# Designing a binder against a response regulator, one replacement at a time

The target is a response regulator from Sphingomonadaceae, a member of the protein family that bacteria use to turn signals into responses. The binder is a 67-residue minibinder built from three helices. Each trial makes one or more replacements in the incumbent, meaning the best design so far, and a variant takes over only if it is predicted to do better. Structures and outcomes alike are computed by a model, not measured, so whether any of these designs really binds is unknown.

Target sequence: MADPLLLLVEDEPLIALSIQDCLEEAGHSVCYASSGIEAEQALEAGEPPIYALLTDIRCGPGADGWELSRKARERDPAIPVVYISGDSAGDHATHGVPDSVMIQKPFAPAKLIAAVESLLGARDNVCASRPAPAEVQIAAP

Starting binder sequence: QSSKSAAERRLERQIRSNRRYIREFRRAYRRGDRRRYLELLEELDRDEDLPPEVKAFLAAFYLPFPQ

Folding the sequences together gives this model.
Amino acid sequence: MADPLLLLVEDEPLIALSIQDCLEEAGHSVCYASSGIEAEQALEAGEPPIYALLTDIRCGPGADGWELSRKARERDPAIPVVYISGDSAGDHATHGVPDSVMIQKPFAPAKLIAAVESLLGARDNVCASRPAPAEVQIAAP
Amino acid sequence: QSSKSAAERRLERQIRSNRRYIREFRRAYRRGDRRRYLELLEELDRDEDLPPEVKAFLAAFYLPFPQ
């Protein structure tokens, strides 16, 4: 079984490199999209399949992170979604897809890795519970 | 459009610099090398090539530093 491919959507390439390095060091494969347009193309391609969406809310031209996550869930209702935001998380409860997580930039690598692995574990496993980091919020349906 | 070189060369240089900082910060973090970590922060603060947003992200991405 191939490692899950994570789609990272971030319009600042140097920040994207930092996030990508963190994820790859933890053993995850990453596909990078620099805009909502590129992200939609990656989701529509379907091969290799995207197993999790990690998206900034504002991602340049095209769909924003709220819209991308809804499109991703139309194709894969269980796809893990992590929103990455430079602003306060006030809109996550209103606009976030169910069972998604928001992480405020800047963040420690451990926080991102824990969120991703917890969501991937929950997708495959009923009993993979971990305490959420203090600044992580999960949207309810 | 006559040259793809200046902006692309700047971005390539910035990418190499960013990767160097990532490697150095990660190494300091894993070893608990607080002195080296603080030296890297000072070097980053004086860096004129990377955008300020990127510098802020690099400085915070490897926090909190272990004791």
């Amino acid at each position: 079984m191939a490692d899950p491919l994570l789609l990272l959507v971030e319009d600042e390439p140097l920040i994207a490199l930092s996030i990508q390095d963190c994820l790859e060091e933890a053993g995850h494969s990453v596909c990078y999209a620099s805009s909502g347009i590129e992200a939609e193309q990656a989701l529509e391609a379907g091969e290799p399949p995207i197993y999790a969406l990690l998206t900034d809310i504002r991602c340049g031209p095209g769909a924003d992170g709220w819209e991308l996550s809804r499109k991703a869930r139309e194709r894969d209702p269980a796809i893990p979604v992590v929103y990455i935001s430079g602003d306060s998380a006030g809109d996550h409860a209103t606009h976030g897809v169910p069972d998604s997580v928001m992480i405020q930039k800047p963040f420690a690598p451990a926080k991102l890795i824990a969120a991703v692995e917890s969501l991937l574990g929950a997708r495959d496993n009923v009993c993979a519970s971990r305490p959420a980091p203090a600044e992580v919020q999960i949207a309810a349906p | 459009q006559s040259s793809k070189s200046a902006a692309e060369r700047r971005l390539e240089r910035q990418i190499r610099s960013n990767r160097r900082y990532i490697r150095e910060f990660r190494r300091a973090y894993r070893r608990g090398d607080r002195r080296r970590y603080l030296e890297l922060l000072e070097e980053l603060d004086r860096d004129e090539d990377l955008p300020p947003e990127v510098k802020a992200f690099l400085a915070a991405f490897y926090l909190p530093f272990p004791q």

## The site

The binder's helices 1 and 3 do most of the work. On the target they meet a greasy strip (Leu14, Ile15, Leu17, Ile19), an acidic patch (Asp21, Glu25) and a loop running through Lys105, Pro106 and Phe107 to Pro109.

In the starting model, binder Phe57 and Phe61 on helix 3 reach into the greasy surface and the loop, with Ala60 against target Pro106. On helix 1, binder Gln14 touches target Leu14, Ile15 touches Leu17, and Asn18 hydrogen-bonds to the backbone of Leu14. Further along, binder Arg26 forms salt bridges with target Asp21 and Glu25. Binder Pro51, in the loop before helix 3, also rests on target Leu14.

## Trial 1: Phe57Val

Problem: Position 57 is on binder helix 3. Phe57Val swaps a large aromatic side chain for a small aliphatic one. I need a binder at least as good as the incumbent. Does this variant clear that bar?

Solution: No, it is predicted to fall short, and the starting design remains the incumbent. Phe57 touches six target residues: Ile15, Ser18, Ile19, Lys105, Pro106 and Phe107. The model gives no reliable placement for the variant, so its new contacts are unknown. A likely reason is size: valine is too small to cover so broad a surface.

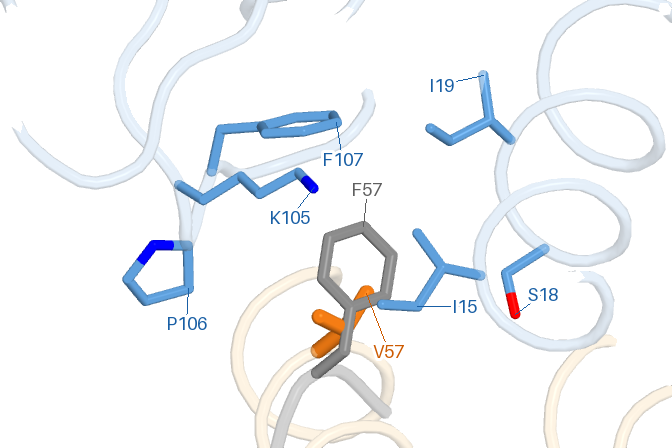
Close-up of Phe57Val, with the old side chain in gray, the new one in orange and target residues Ile15, Ser18, Ile19, Lys105, Pro106 and Phe107 in blue. In every panel, a dashed line is a polar contact in that particular model; some don't hold up in repeat predictions, and the text doesn't count them.

## Trial 2: Ile22Met and Tyr62Phe

Problem: Ile22Met puts a longer, flexible side chain on helix 1, while Tyr62Phe removes a hydroxyl on helix 3. Would the binder bind better or worse after both replacements?

Solution: Better, according to the prediction, and both replacements are carried forward in the new incumbent. The contacts do not explain why. Ile22 touches target Ser18 and Asp21, whereas Met22 keeps only Ser18. Tyr62 touches target Pro109, and Phe62 has no lasting contact. Since the two arrive together, neither can be given the credit.

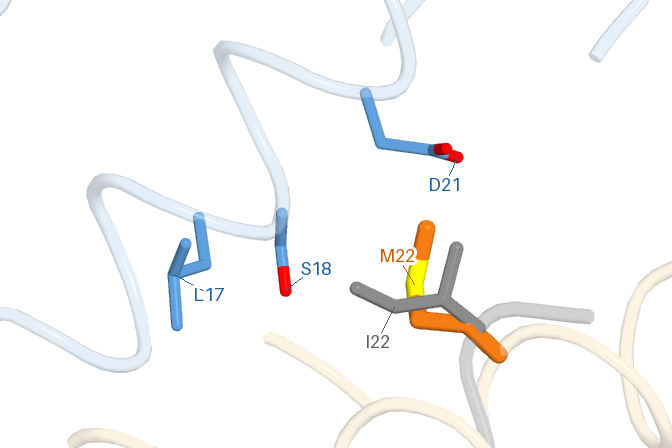
Close-up of Ile22Met, with target residues Leu17, Ser18 and Asp21.

## Trial 3: Ala60Lys, Phe61Val and Phe62Leu

Problem: These three neighbors sit on helix 3. One replacement adds a positive charge, and the other two trade aromatic rings for aliphatic side chains. Is binding to the target diminished in this variant?

Solution: Yes, it is predicted to be diminished, so the incumbent stays. In the incumbent, Ala60 lies against target Pro106 and Phe61 touches Ser18, Cys22 and Pro109, while Phe62 has no steady contact. The variant's placement is uncertain. Losing the bulk of Phe61 may contribute, but the trial cannot separate the three replacements.

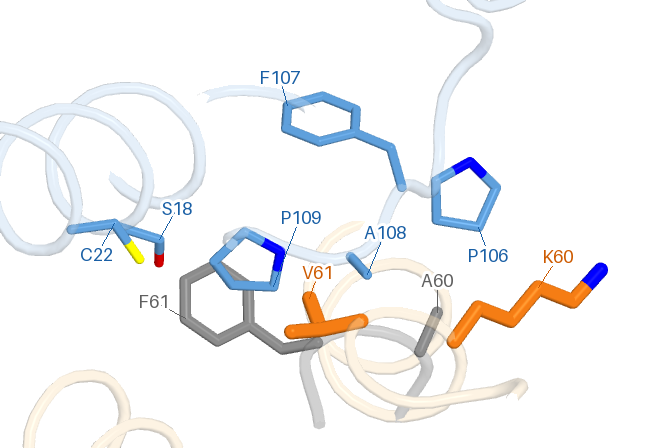
Close-up of Phe61Val and Ala60Lys, with target residues Ser18, Cys22, Pro106, Phe107, Ala108 and Pro109.

## Trial 4: Asn18Leu

Problem: Position 18 is on helix 1. Asn18Leu replaces a polar side chain with a greasy one of similar size. Does the variant at least equal the incumbent?

Solution: Yes, it roughly matches it in the prediction, but a tie does not displace the incumbent, which keeps Asn18. Asparagine hydrogen-bonds to the backbone of target Leu14 and to Ser18. Leucine gives up both bonds and touches target Leu14 and Leu17 instead. Greasy contact probably makes up for the lost polar ones. Elsewhere, binder Arg26 loses its salt bridge with target Glu25, while Arg19 gains contact with Leu17 and Met22 with Asp21.

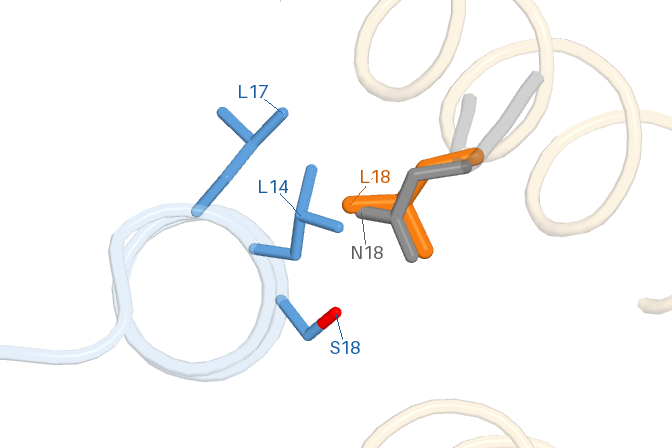
Close-up of Asn18Leu, with target residues Leu14, Leu17 and Ser18.

## Trial 5: Gln14Phe

Problem: Position 14 is near the start of helix 1. Gln14Phe exchanges a polar side chain for a bulky aromatic one. Would the binder bind better or worse?

Solution: Far worse, by the model's estimate, and the incumbent is unchanged. Gln14 touches target Leu14, itself a greasy residue, so an aromatic ring might look like a natural partner. The model finds no trustworthy placement for the variant, however. Phenylalanine's bulk may be hard to fit here, though no contacts are available to confirm it.

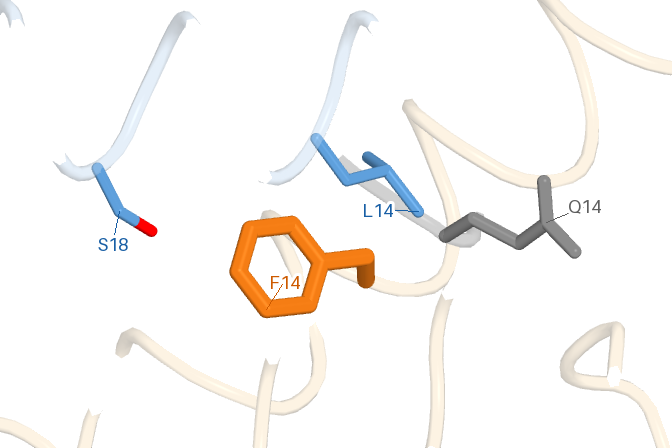
Close-up of Gln14Phe, with the variant laid onto the earlier design's pose and target residues Leu14 and Ser18 shown.

## Trial 6: Ala56Thr

Problem: Position 56 is on helix 3. Ala56Thr adds a little bulk and a hydroxyl. Is binding to the target diminished?

Solution: No, it is predicted to be essentially undiminished, but it is no better either, so the incumbent keeps Ala56. Alanine only grazes target Pro106, and threonine has no lasting contact. With so little at stake, a near tie is unsurprising. Binder Arg26 also loses its salt bridge with target Glu25 in this model, without a clear penalty.

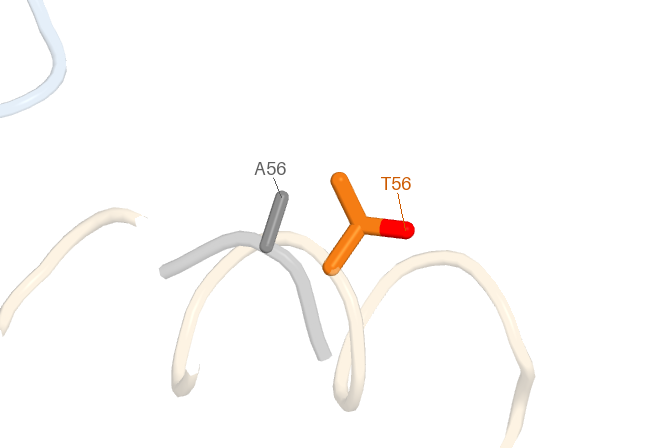
Close-up of Ala56Thr, with no target residue close enough to be drawn.

## Trial 7: Asn18Leu, Tyr37Ala and Leu50Phe

Problem: Asn18Leu returns, joined by Tyr37Ala on helix 2 and Leu50Phe in the loop before helix 3. Does the combination clear the bar set by the incumbent?

Solution: Yes, it is predicted to surpass it, and all three replacements are carried forward. Leu18 again trades hydrogen bonds for contact with target Leu14 and Leu17. Phe50 settles on target Leu14, which Leu50 hardly reached, while position 37 touches nothing before or after. Asn18Leu alone was about level, so the gain probably depends on the companions or the combination. The larger aromatic surface of Phe50 is a plausible contributor, not a proven one.

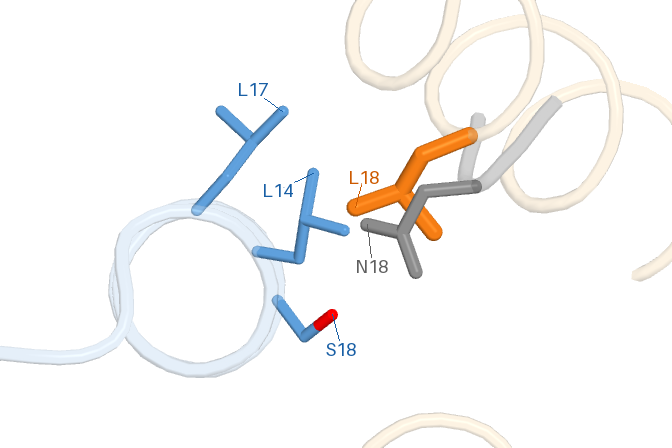
Close-up of Asn18Leu, with target residues Leu14, Leu17 and Ser18.

## Trial 8: Arg19Thr, Val54Phe and Ala60Leu

Problem: Arg19Thr shortens a charged side chain on helix 1, while Val54Phe and Ala60Leu add bulk on helix 3. Would the binder bind better or worse?

Solution: Much worse, the model predicts, and the incumbent stays. There, Arg19 touches target Leu17, Val54 touches Glu12 and Leu14, and Ala60 touches Pro106. The variant has no dependable placement. Extra bulk on helix 3 may crowd the interface, but the three replacements cannot be told apart.

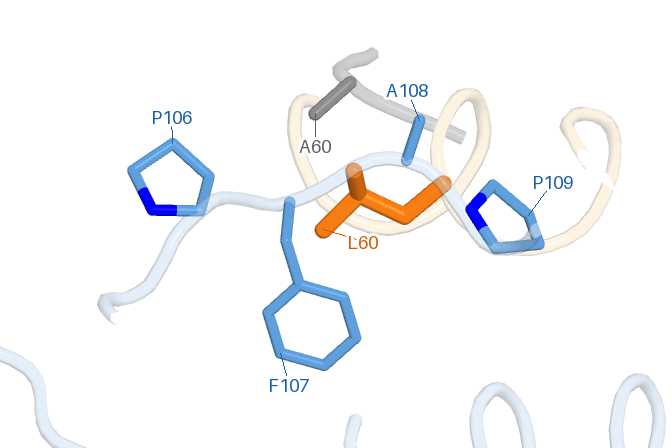
Close-up of Ala60Leu, with the variant laid onto the earlier design's pose and target residues Pro106, Phe107, Ala108 and Pro109 shown.

## Trial 9: Pro51Ile

Problem: Position 51 is in the loop leading into helix 3. Pro51Ile replaces a rigid residue with a more flexible greasy one. Is binding diminished?

Solution: Yes, it is predicted to be diminished, and Pro51 stays in the incumbent. Proline makes only slight contact with target Leu14, and isoleucine makes none that lasts. That small loss hardly accounts for the result. Proline's rigidity may help hold the loop in shape, though the contacts cannot show this.

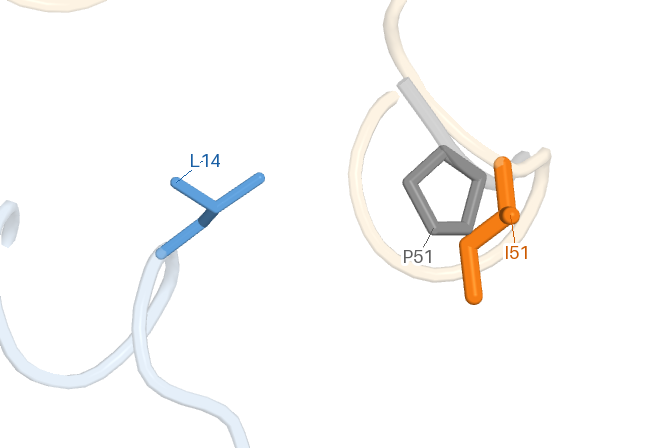
Close-up of Pro51Ile, with target residue Leu14.

## Trial 10: Gln14Arg and Leu58Tyr

Problem: Gln14Arg brings a positive charge to helix 1, and Leu58Tyr a larger aromatic side chain to helix 3. Is this variant at least as good as the incumbent?

Solution: No, it is predicted to fall far short, so nothing is carried forward. The contacts do not explain it: Arg14 still touches target Leu14, as Gln14 does, and Tyr58 gains firmer contact with target Ser18 than Leu58 has. More contact is not always better, and the pair leaves the fault unassigned.

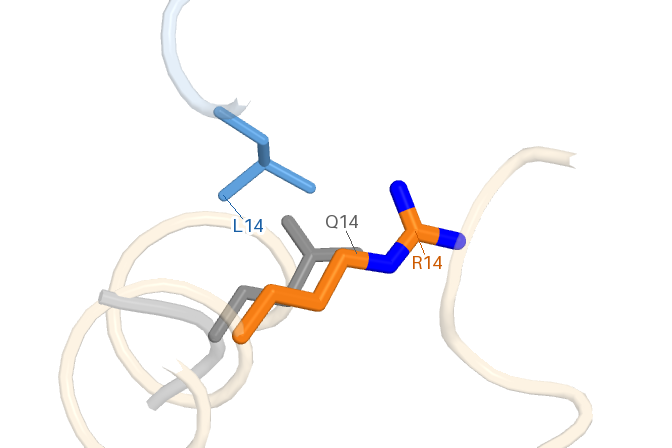
Close-up of Gln14Arg, with target residue Leu14.

## Trial 11: Arg19Trp

Problem: Position 19 is on helix 1. Arg19Trp replaces a long charged side chain with a bulky aromatic one. Does predicted binding improve or worsen?

Solution: It worsens greatly, and the incumbent keeps Arg19. Arginine lies against target Leu17, but the model cannot place the tryptophan variant with confidence. Tryptophan's rigid bulk may not fit where a slimmer, flexible side chain does.

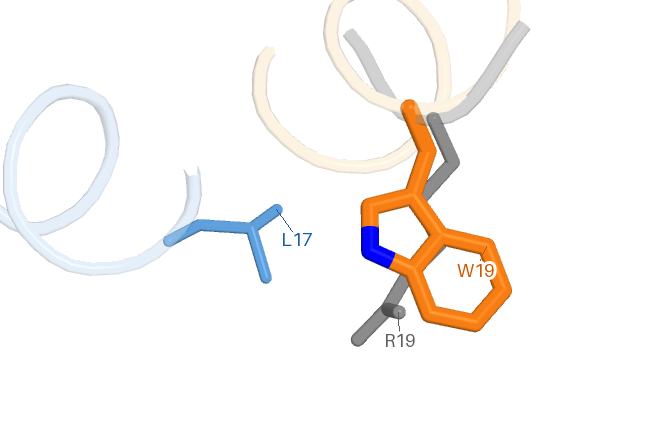
Close-up of Arg19Trp, with the variant laid onto the earlier design's pose and target residue Leu17 shown.

## Trial 12: Phe57Met, Leu58Ala and Phe61Tyr

Problem: All three replacements are on helix 3. Phe57Met removes a ring, Leu58Ala trims a side chain, and Phe61Tyr adds a hydroxyl. Is binding to the target diminished?

Solution: Yes, strongly diminished in the prediction, and the incumbent holds. Met57 keeps target Ile15, Pro106 and Phe107 but loses Ser18 and Ile19. Tyr61 keeps Pro109 but loses Ser18 and Cys22, and Ala58 loses a faint touch on Ser18. New contacts appear, including a salt bridge between binder Glu53 and target Lys105, yet they do not compensate. Reduced greasy contact probably matters, without singling out one replacement.

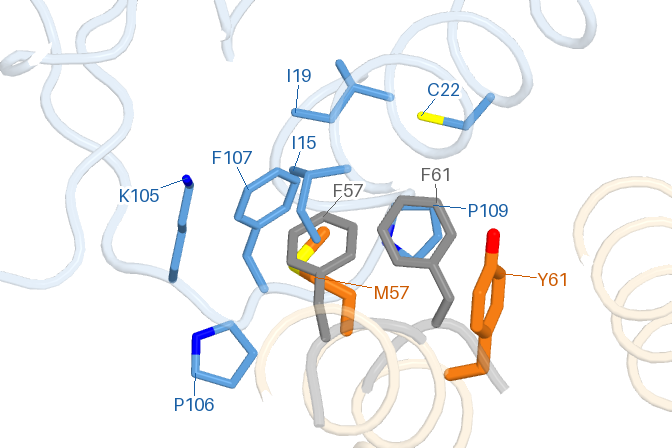
Close-up of Phe57Met and Phe61Tyr, with target residues Ile15, Ile19, Cys22, Lys105, Pro106, Phe107 and Pro109.

## Trial 13: Arg26Phe

Problem: Position 26 is on helix 1. Arg26Phe swaps a positive charge for an uncharged aromatic ring. Does the variant clear the incumbent's bar?

Solution: No, it is predicted to fall far below it, and Arg26 stays. Arginine forms salt bridges with target Asp21 and Glu25. Phenylalanine touches Cys22 and Glu25 but cannot pair with either acid, which is the likely reason for the drop.

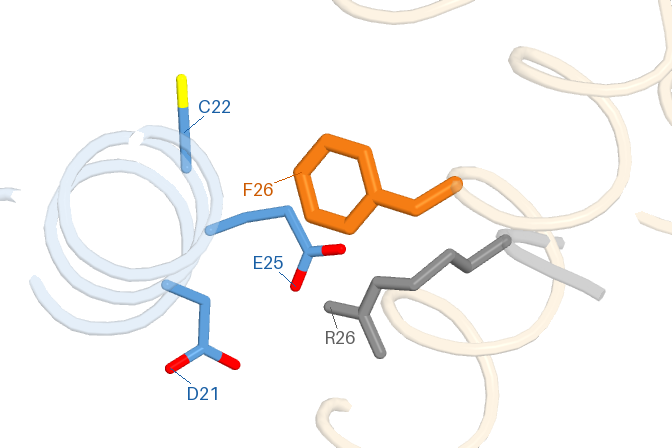
Close-up of Arg26Phe, with target residues Asp21, Cys22 and Glu25.

## Trial 14: Pro66Ser

Problem: Position 66 is next to the binder's last residue. Pro66Ser replaces a rigid side chain with a small polar one. Would the binder bind better or worse?

Solution: Far better, the model predicts, and Ser66 joins the incumbent. The contacts offer no explanation. Neither residue has a steady contact with the target, and the one listed change is a loss, binder Arg26's salt bridge with target Glu25. Arg26 still pairs with Asp21.

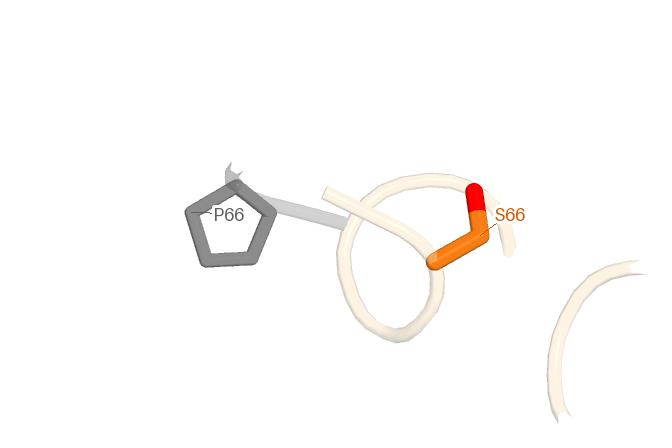
Close-up of Pro66Ser, with the old binder laid onto the new pose and no target residue close enough to be drawn.

## Trial 15: Lys4Leu and Glu39Arg

Problem: Lys4Leu removes a positive charge near the start of the chain, and Glu39Arg reverses a charge on helix 2. Is binding diminished?

Solution: No, it is predicted to be about the same, so the incumbent remains. None of the side chains involved, old or new, has a steady contact with the target, which fits the small effect.

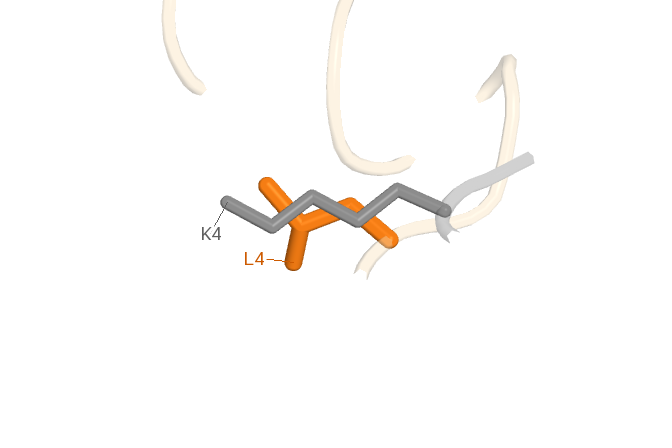
Close-up of Lys4Leu, with no target residue close enough to be drawn.

## Trial 16: Gln14Ser, Arg19Lys and Arg26Phe

Problem: Arg26Phe returns on helix 1 with two milder replacements: Gln14Ser shortens a polar side chain, and Arg19Lys keeps the positive charge. Does this variant at least match the incumbent?

Solution: No, it is predicted to be far weaker, and the incumbent is unchanged. Ser14 still touches target Leu14 and Lys19 still touches Leu17. Phe26 keeps contact with Glu25 but loses the salt bridge with Asp21. That lost charge pairing is again a likely factor, given the earlier result for Arg26Phe alone, though the other two may add to the harm.

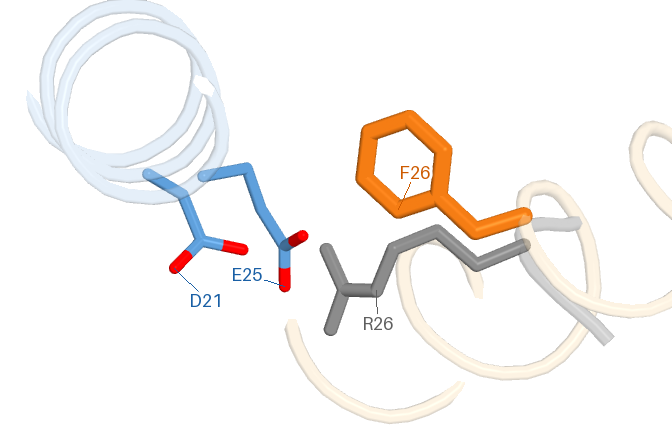
Close-up of Arg26Phe, with target residues Asp21 and Glu25.

## Trial 17: Ala60His and Phe61Asp

Problem: Both positions are on helix 3. Ala60His adds a larger polar ring, and Phe61Asp replaces an aromatic side chain with a negative charge. Would binding be better or worse?

Solution: Much worse, by prediction, and neither replacement is kept. His60 still touches target Pro106. Asp61 gains a hydrogen bond to Ser18 and keeps Pro109, but loses Cys22 and Phe107. A small charged side chain is probably a poor substitute for a greasy ring here, although the pair was not separated.

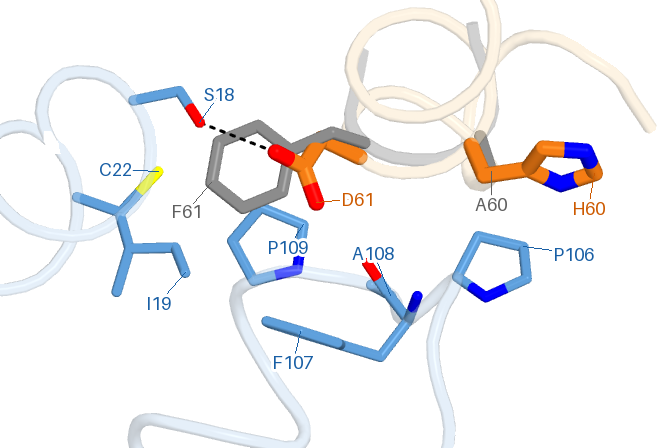
Close-up of Phe61Asp and Ala60His, with target residues Ser18, Ile19, Cys22, Pro106, Phe107, Ala108 and Pro109.

## The best design

The overall best is the incumbent from the Pro66Ser trial. It differs from the start by Asn18Leu, Ile22Met, Tyr37Ala, Leu50Phe, Tyr62Phe and Pro66Ser, and is predicted to bind far better.

Final binder sequence: QSSKSAAERRLERQIRSLRRYMREFRRAYRRGDRRRALELLEELDRDEDFPPEVKAFLAAFFLPFSQ

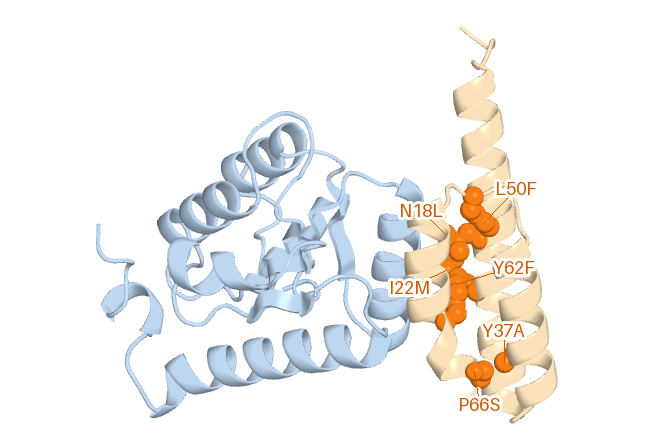
The whole final complex, with the target in pale blue, the binder in pale orange and the side chains that differ from the start as orange spheres.

## What this target wants from a binder

The predictions favor large aromatic side chains on helix 3. Phe57 covers target Ile15, Ile19 and the Lys105 to Phe107 loop, and both smaller or non-aromatic replacements tried there lose. Phe61 reaches Ser18, Cys22, Phe107 and Pro109. Valine, tyrosine and aspartate all appear there in losing variants, but always with other replacements. Between them, small Ala60 suits target Pro106, and lysine, leucine and histidine appear only in losing combinations.

On helix 1, position 26 wants a positive charge facing Asp21 and Glu25, and an aromatic ring there is best avoided. Gln14 and Arg19 are worth keeping: phenylalanine at 14 and tryptophan at 19 each do great harm alone, while the other replacements at these positions were tested only in company. Position 18 accepts leucine against target Leu14 and Leu17, and Phe50 may add to that greasy contact. Pro51 also looks worth keeping.

Away from the interface, the predictions are tolerant at positions 4, 39 and 56. Pro66Ser is the caution: a large predicted gain can come from a position with no steady contact, for reasons the contacts do not reveal.